# A helical minibinder against a PaaI family thioesterase

The binder covered a largely nonpolar surface on a PaaI family thioesterase from an unclassified Sphingomonas. This surface ran along the target's N-terminal helix and took in a neighbouring strand, the end of a second helix and loops near the C-terminus.

Target sequence: MNTSPDPQLVRAALEQVSASQGFNAWLKVGIVDLHTDGVTIEVELRAELSQHHGAAHGGIVGALADTAASWAAATVAGDVRTASYTIHFLKAARGTRLRAVGTVLKAGRRQVSVEVKVHAGDGGDDWGAPVAVMLASVAPVAN

Starting binder, 94 residues: SRLERLKAEIIRDIKEIFGKIMARYGKHPAFNILEFGALSVMRDPDASLAELRSALSQLVKDIGALSEAAKGFPPDIQAVYDRLKRSLAELEAR

Predicted complex (target, then binder):
Amino acid sequence: MNTSPDPQLVRAALEQVSASQGFNAWLKVGIVDLHTDGVTIEVELRAELSQHHGAAHGGIVGALADTAASWAAATVAGDVRTASYTIHFLKAARGTRLRAVGTVLKAGRRQVSVEVKVHAGDGGDDWGAPVAVMLASVAPVAN
Amino acid sequence: SRLERLKAEIIRDIKEIFGKIMARYGKHPAFNILEFGALSVMRDPDASLAELRSALSQLVKDIGALSEAAKGFPPDIQAVYDRLKRSLAELEAR
């Protein structure tokens, strides 16, 4: 059906979301997919993001996960602020790219619950088991 | 106050331009993220003048990128974009 939005404008909008000033622009976060209830984002695992010869710093893994949680929540709640999260690091994040998949679990009026799985890999189809998982509580900004 | 009237005008124009964009080009969450990011700053009673300028300046850049992708907006959308650019100039003059 022809209910899809104009893809050129969607691409431009996605570029503006990811290119906003500050930390996400410095990190060079790329949006692989964004839709209602979810987002997939990636970054190149540059040398300065590593703590030990090729393993991503835990803070970078956490920052990518937080961004995925916030953007996934924003698809259903608009402007949001992270209220809290718990992250579990499951194994060393080795590879040339990180991928975070954020999924809305529940969208309430005061709280959006989001799960994020972070993977490390080389940009192919096989990302393996997550290197980290996050459960986040993201609050809509009241207006 | 003059600043409060300008903020109200900016808020109305932000809602209007994204409403028209989505009506013309289709709905997508990326448009909502750009819209609500700007609105949250404009509606924040604690936002400084510098924060208001920065948020509107970024929004004007975001909308400019959409205009380029559309190869120019139709007149009704362009008129709202032009109003937002004038509002940015007023904020910068303060």
């Amino acid at each position: 059906m022809n209910t899809s939005p104009d893809p050129q404008l969607v691409r431009a909008a996605l570029e503006q979301v990811s290119a906003s000033q500050g930390f996400n622009a410095w990190l060079k976060v790329g949006i692989v997919d964004l839709h209602t209830d979810g987002v997939t984002i990636e970054v190149e695992l540059r040398a300065e993001l590593s703590q030990h010869h090729g393993a991503a710093h835990g803070g970078i893994v956490g920052a990518l996960a937080d961004t995925a949680a916030s953007w996934a929540a924003a698809t259903v709640a608009g402007d949001v602020r992270t209220a809290s999260y718990t992250i579990h690091f499951l194994k060393a994040a080795r590879g040339t790219r990180l991928r975070a998949v954020g999924t809305v679990l529940k969208a309430g009026r005061r709280q959006v619950s989001v799960e994020v799985k972070v993977h490390a890999g080389d940009g192919g189809d096989d990302w393996g088991a997550p290197v980290a998982v996050m459960l986040a509580s993201v609050a809509p900004v009241a207006n | 106050s003059r600043l409060e009237r300008l903020k109200a005008e900016i808020i109305r124009d932000i809602k209007e331009i994204f409403g028209k964009i989505m009506a013309r080009y289709g709905k997508h969450p990326a448009f909502n993220i750009l819209e609500f990011g700007a609105l949250s700053v404009m509606r924040d009673p604690d936002a400084s003048l510098a924060e208001l300028r920065s948020a509107l300046s970024q929004l004007v850049k975001d909308i400019g990128a959409l205009s380029e992708a559309a190869k120019g907006f139709p007149p009704d959308i362009q008129a709202v974009y032009d109003r937002l650019k004038r509002s940015l100039a007023e904020l910068e003059a303060r």

The binder's second helix lay across the middle of this site, flanked by contacts from its first and third helices. All structures and effects described here came from computational prediction, and real binding may differ. Each candidate was built on the current lead, initially the starting design, and compared with it.

## The binder's first and second helices

The first candidate carried R24K, in the binder's first helix, where Arg24 had no consistent contact with the target. Predicted binding was weaker, and the mutation was dropped. Lysine kept the positive charge and made no consistent contact either, so the interface offered no explanation.

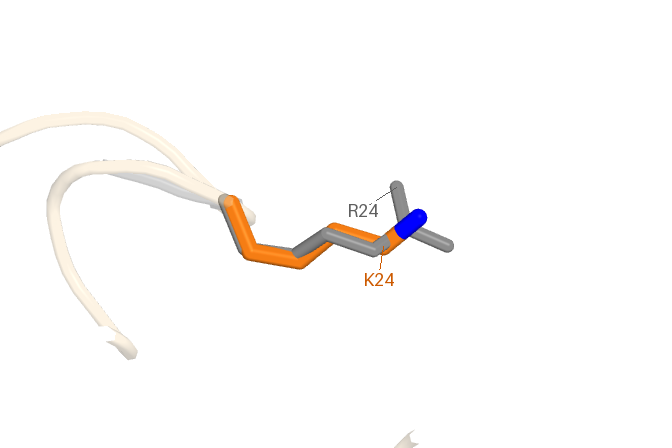
R24K, with the old binder laid onto the new pose, the old side chain gray and the new one orange; target residues are blue in close-ups, but none is near enough to appear here. Here and below, any dashes link polar atoms that lie close in one sampled model; the discussion ignores those that don't recur across predictions.

F31Q and R43N came together in the second helix. Phe31 had rested against the target's Leu9 and Ala13, while Arg43 only grazed its Asn143. Predicted affinity decreased sharply, and the binder could not be placed with confidence. Putting a polar amide on a hydrophobic patch was the likelier cause, although the two mutations were not separated.

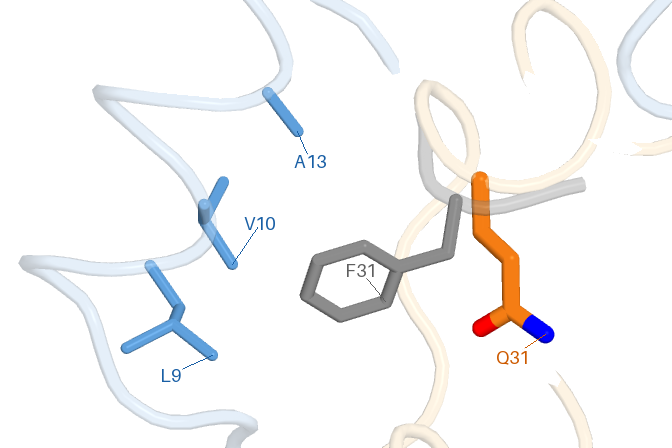
F31Q, with the variant laid onto the earlier pose, beside target Leu9, Val10 and Ala13.

The next candidate combined S40T with R43T. Ser40 had lain against the target's Asp79 and hydrogen-bonded to it, and Arg43 was at the fringe, near Asn143. The pair gave much weaker predicted binding, with no reliable placement. Threonine retains a hydroxyl, but its branched side chain suits helices poorly and might have disturbed the approach to Asp79.

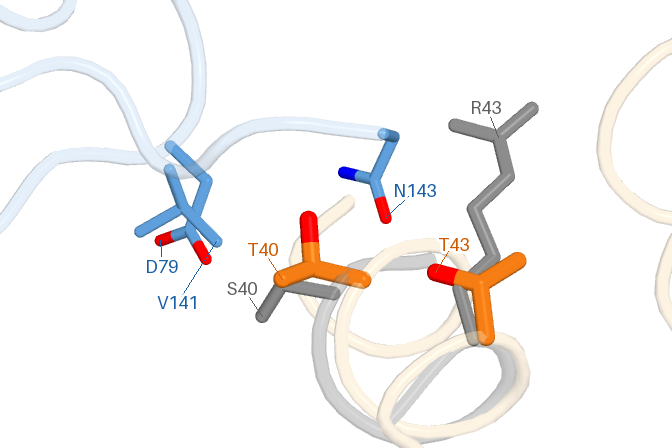
S40T and R43T, with the variant laid onto the earlier pose, near target Asp79, Val141 and Asn143.

I33V was paired with R43A, which removed the arginine bordering the target's Asn143. Binder Ile33 had nestled among the target's Val17, Leu34 and Ala74. Predicted affinity fell steeply, and the pose was uncertain. Valine is one carbon shorter and may have underfilled this hydrophobic recess, though a contribution from R43A could not be excluded.

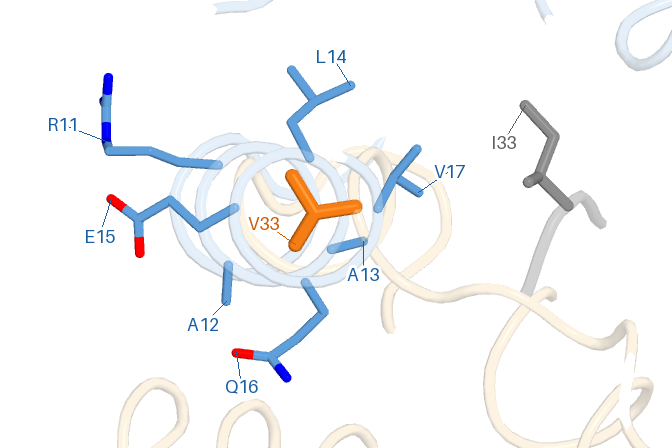
I33V, with the variant laid onto the earlier pose, against target residues Arg11 through Val17.

A30Q and A70V enlarged two alanines. Ala30, in the second helix, had sat against the target's Ala13 and Leu14, and Ala70, in the third, had brushed its Leu9. Predicted binding was far weaker, with no dependable model of the complex. Glutamine plausibly needed more room than position 30 offered, but valine might also have contributed. The starting design remained the current lead.

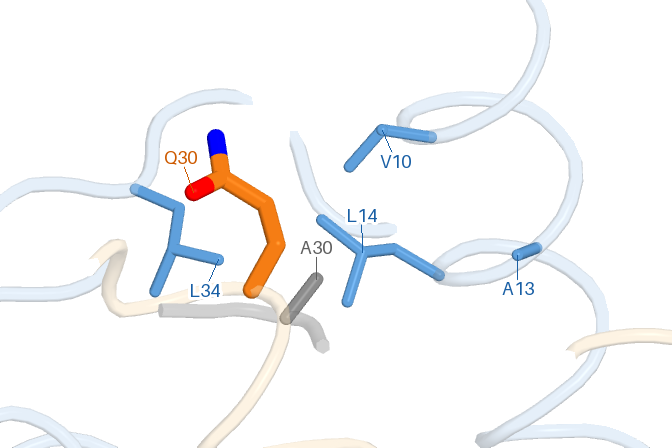
A30Q beside target Val10, Ala13, Leu14 and Leu34.

## The binder's loop and the polar margins of the site

K27P altered the loop before the second helix, where Lys27 had lightly touched the target's Pro5. It came with D62S in the third helix, where Asp62 had lain against the target's Gln16. Predicted affinity increased greatly, and this candidate became the current lead.

Ser62 formed a hydrogen bond to Gln16, while Pro27 only skimmed the target's Thr3 and Pro5. Binder His28 gained contact with the target's Leu34 and a hydrogen bond to its backbone, and binder Phe36 lost contact with target Asp79. Proline may have stiffened the loop in a useful shape, and serine may have helped by removing a charge from the interface. Neither was tested alone.

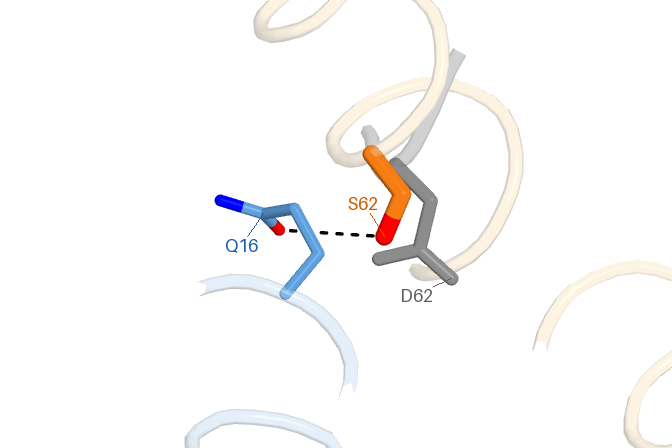
D62S next to target Gln16.

G37H and S62N followed. Gly37, in the second helix, had been just within reach of the target's Asp79, and Ser62 held the hydrogen bond to Gln16. Predicted binding became weaker, so neither was kept. His37 made only glancing contact with the target's Gln21 and Asp79, and Asn62 touched Gln16 without bonding to it. The hydrogen bond from binder His28 also disappeared. Histidine's bulk might have shifted the helix, though the pair left the cause open.

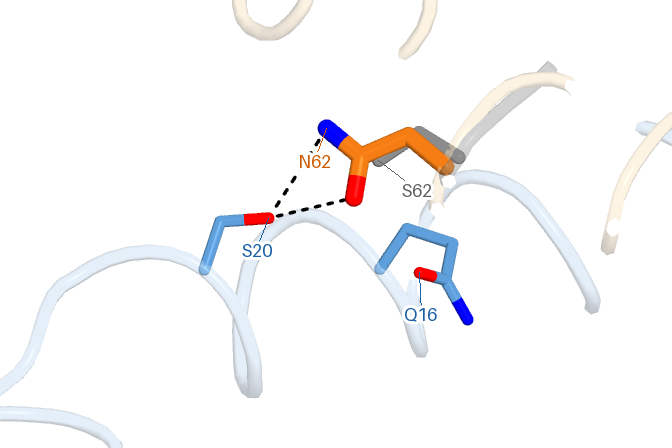
S62N near target Gln16 and Ser20.

Another candidate joined F36S to S62F. Phe36, in the second helix, had leaned on the target's Gly78, and Ser62 had been bonded to Gln16. Predicted affinity was essentially unchanged, and the current lead stayed. Ser36 kept the Gly78 contact and hydrogen-bonded to the backbone of Asp79, while Phe62 spread over Gln16 and Ser20. Either both positions were tolerant, or a gain at one offset a loss at the other.

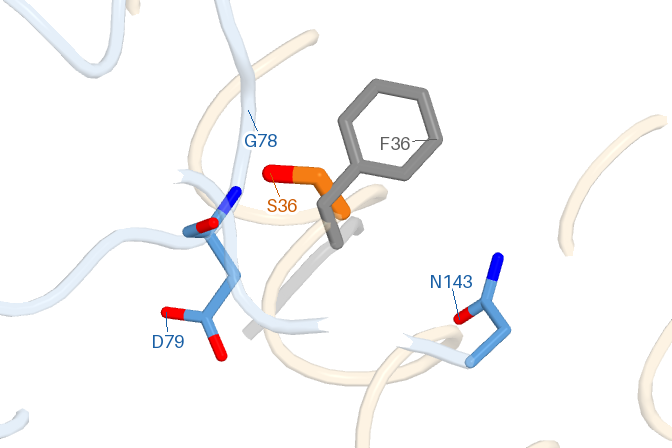
F36S near target Gly78, Asp79 and Asn143.

## The hydrophobic centre and its surroundings

A30I was tried alongside A70V, replacing the binder's alanines that faced the target's Ala13 and Leu14 and bordered its Leu9. The result was a large decrease in predicted affinity and no trustworthy pose. Isoleucine is nonpolar, so size looked a better explanation than polarity at position 30. However, A70V had also accompanied the glutamine and remained a possible cause.

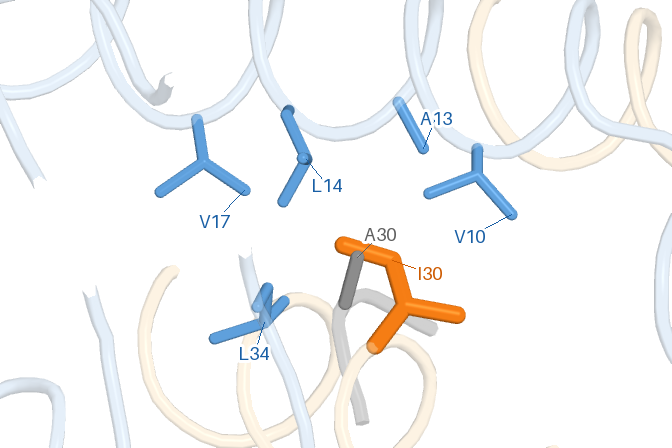
A30I among target Val10, Ala13, Leu14, Val17 and Leu34.

R43S was combined with S62N. In the current lead, Arg43 rested on the target's Asn143, and Ser62 bonded to Gln16. Predicted binding stayed about the same, and neither mutation was adopted. Ser43 still touched Asn143, while Asn62 lay against Gln16 and hydrogen-bonded to the target's Ser20 instead. Neither the arginine nor the bond to Gln16 seemed essential, which pointed toward the partner mutations in the earlier losses involving position 43 or S62N.

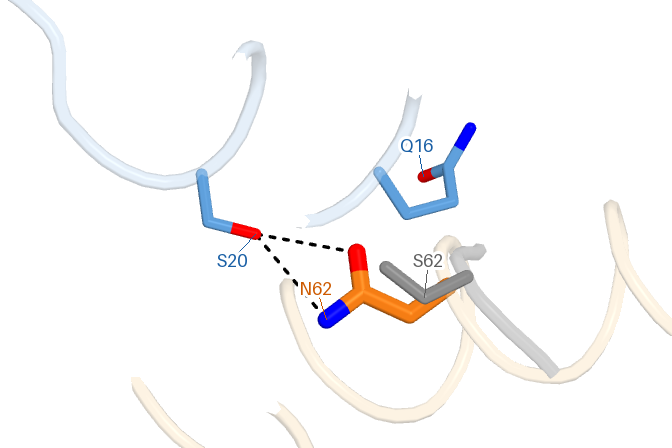
S62N alongside target Gln16 and Ser20.

K20R changed a lysine in the binder's first helix that had no lasting contact with the target. There was no appreciable change in predicted affinity, and lysine was retained. Arginine also stayed clear of the target, consistent with a like-for-like exchange outside the interface.

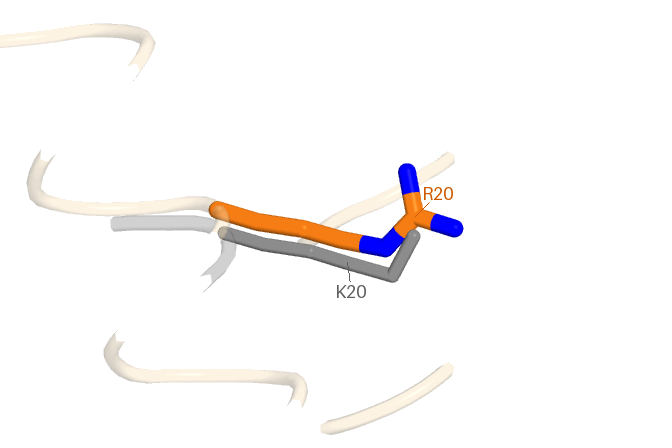
K20R, with no target residue close enough to be drawn.

I21L and L34A were introduced together. Ile21, in the first helix, had grazed the target's Leu9, while the binder's Leu34, in the second, had covered Ala13, Gln16 and Val17. Predicted binding was much weaker. Leu21 had no stable contact, and Ala34 scarcely reached those three residues. Binder Tyr25 and His28 lost their hydrogen bonds to the target backbone. New contacts, including a hydrogen bond from binder Lys15 to target Asn143, suggested that the binder had shifted.

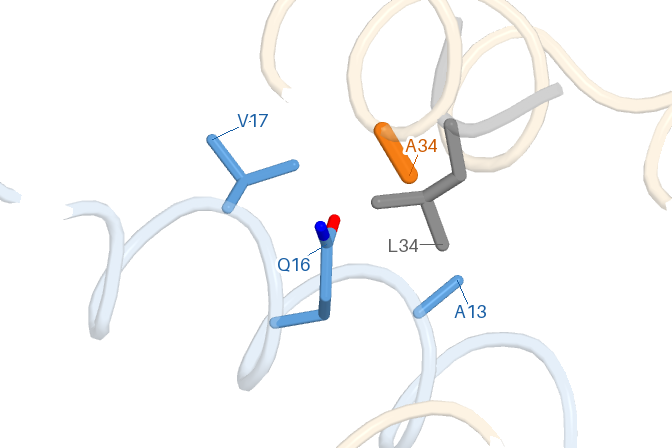
L34A, from the paired candidate, facing target Ala13, Gln16 and Val17.

L34A was then made alone, shortening the same binder leucine over the target's Ala13, Gln16 and Val17. Predicted affinity again decreased greatly, so this mutation was sufficient for a large loss. Alanine touched Ala13 and Gln16 but no longer reached Val17, and the same two hydrogen bonds were lost. Binder Ile33 picked up contacts with the target's Trp71 and Thr75. Leucine probably both buried nonpolar surface and held the helix in position.

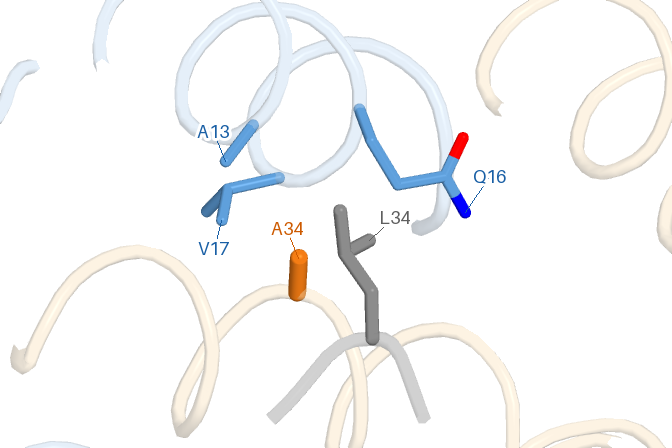
L34A as a single mutation, opposite target Ala13, Gln16 and Val17.

A30V added two methyl groups to the binder's alanine that sat against the target's Ala13 and Leu14. The candidate showed weaker predicted binding and was set aside. Valine additionally reached the target's Val10 and Leu34, but binder His28 lost its hydrogen bond and binder Ile33 moved off the target's Ala74. The extra bulk appeared to displace neighbouring contacts, in keeping with the glutamine and isoleucine results.

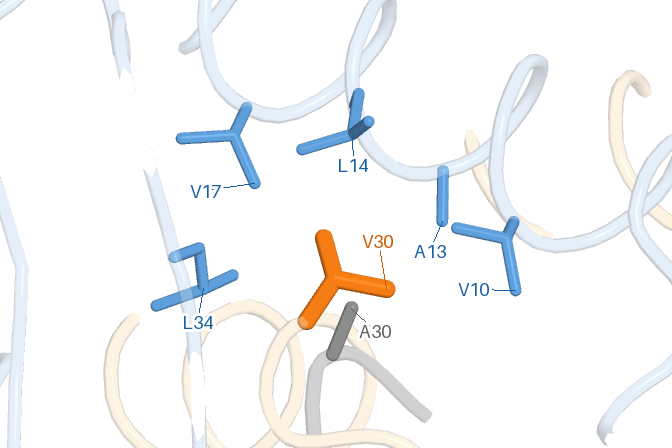
A30V surrounded by target Val10, Ala13, Leu14, Val17 and Leu34.

## The edges of the site and the recess by the target's Ala74

R43Q replaced the binder's arginine lying against the target's Asn143. Predicted affinity held roughly steady, and the current lead was kept. Glutamine formed a hydrogen bond to Asn143, but at such a peripheral position the bond may have offered little advantage over bonding to water.

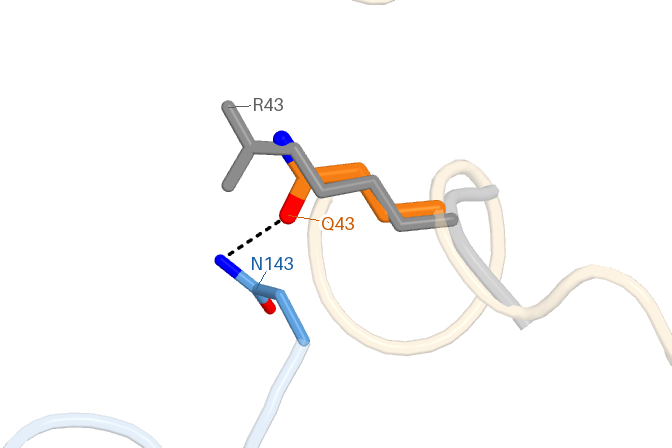
R43Q next to target Asn143.

F36N exchanged the binder's aromatic ring on the target's Gly78 for a small amide. Predicted binding was stronger, and this candidate became the current lead. Asn36 contacted both Gly78 and Asp79. A compact polar side chain probably suited this loop, with its available backbone and acidic side chain, better than a hydrophobic ring. Serine had also been accommodated here, though its effect was not isolated.

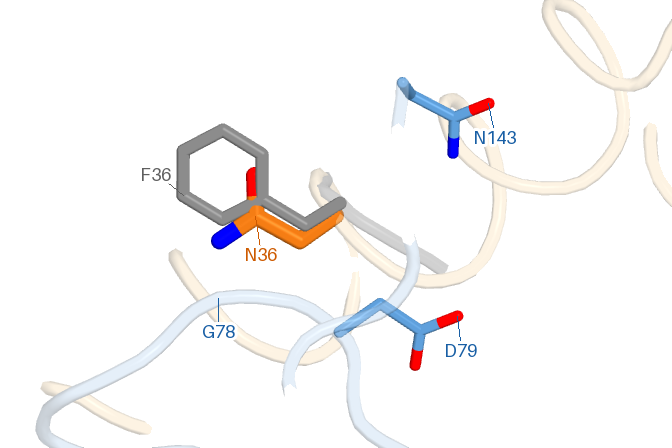
F36N beside target Gly78, Asp79 and Asn143.

A23T and A69M were made in the first and third helices, respectively. Ala23 had only brushed the target's Asn2, and Ala69 had rested on its Leu9. The pair left predicted affinity much as it was and was not carried forward. Thr23 made no persistent contact, whereas Met69 extended over the target's Gln8, Leu9 and Ala12. This edge seemed to have room for a longer side chain, without evident benefit.

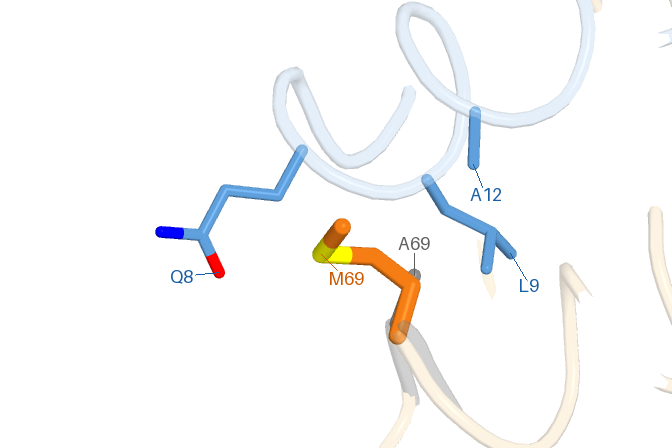
A69M along target Gln8, Leu9 and Ala12.

I33W placed tryptophan where the binder's isoleucine had fitted among the target's Val17, Leu34 and Ala74. A large decrease in predicted affinity followed, and isoleucine was kept. Trp33 retained Val17 and Ala74 but traded Leu34 for Trp71. Binder Pro29 lost contact with target Thr75, and binder Asn36 with target Gly78. The ring was probably too large for the recess and pushed the helix out of place.

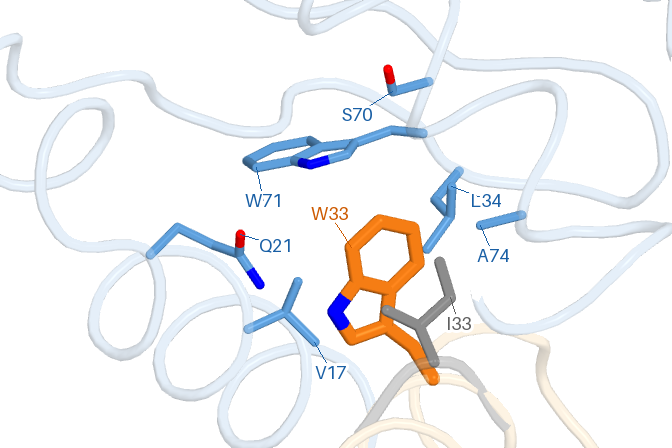
I33W amid target Val17, Gln21, Leu34, Ser70, Trp71 and Ala74.

## The interface as a whole

The best design carried K27P, F36N and D62S. Its predicted binding was far stronger than that of the starting design, and its interface was modelled with confidence.

Final binder sequence: SRLERLKAEIIRDIKEIFGKIMARYGPHPAFNILENGALSVMRDPDASLAELRSALSQLVKSIGALSEAAKGFPPDIQAVYDRLKRSLAELEAR

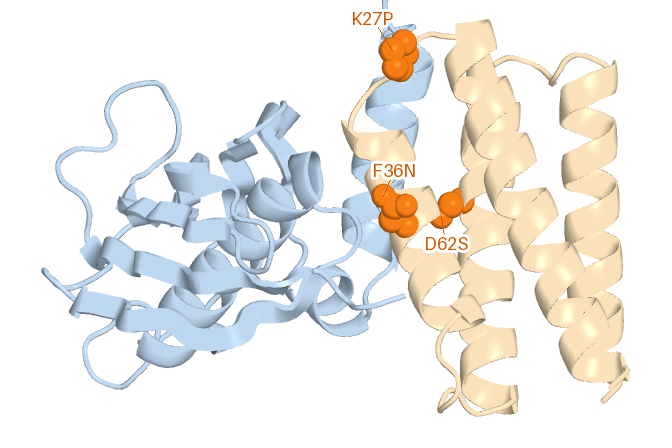
The whole final complex, with the target pale blue, the binder pale orange and side chains that differ from the start shown as orange spheres.

The predictions favored a closely fitted hydrophobic centre on the target's Leu9, Ala13, Leu14, Val17, Leu34 and Ala74. On the binder, this meant a small alanine at 30, a medium-sized isoleucine at 33 and a leucine at 34 long enough to reach Val17. Phenylalanine at 31 also appeared important, although it was changed only in a pair. Binder Tyr25 supported this centre through a backbone hydrogen bond to target Asp6, and binder Leu66 covered the target's Ala12 and Ala13.

Around the centre, the predictions favored a compact polar residue at binder position 36, with Ser40 retained to hydrogen-bond to target Asp79. Proline at 27 and serine at 62 were favored as a pair, though other uncharged residues seemed acceptable at 62. Positions 43 and 69 appeared permissive, and new contacts there brought no clear gain. The changes to avoid were enlarging binder position 30, shrinking 34 and placing a bulky ring at 33, each of which reduced predicted affinity even as new contacts formed.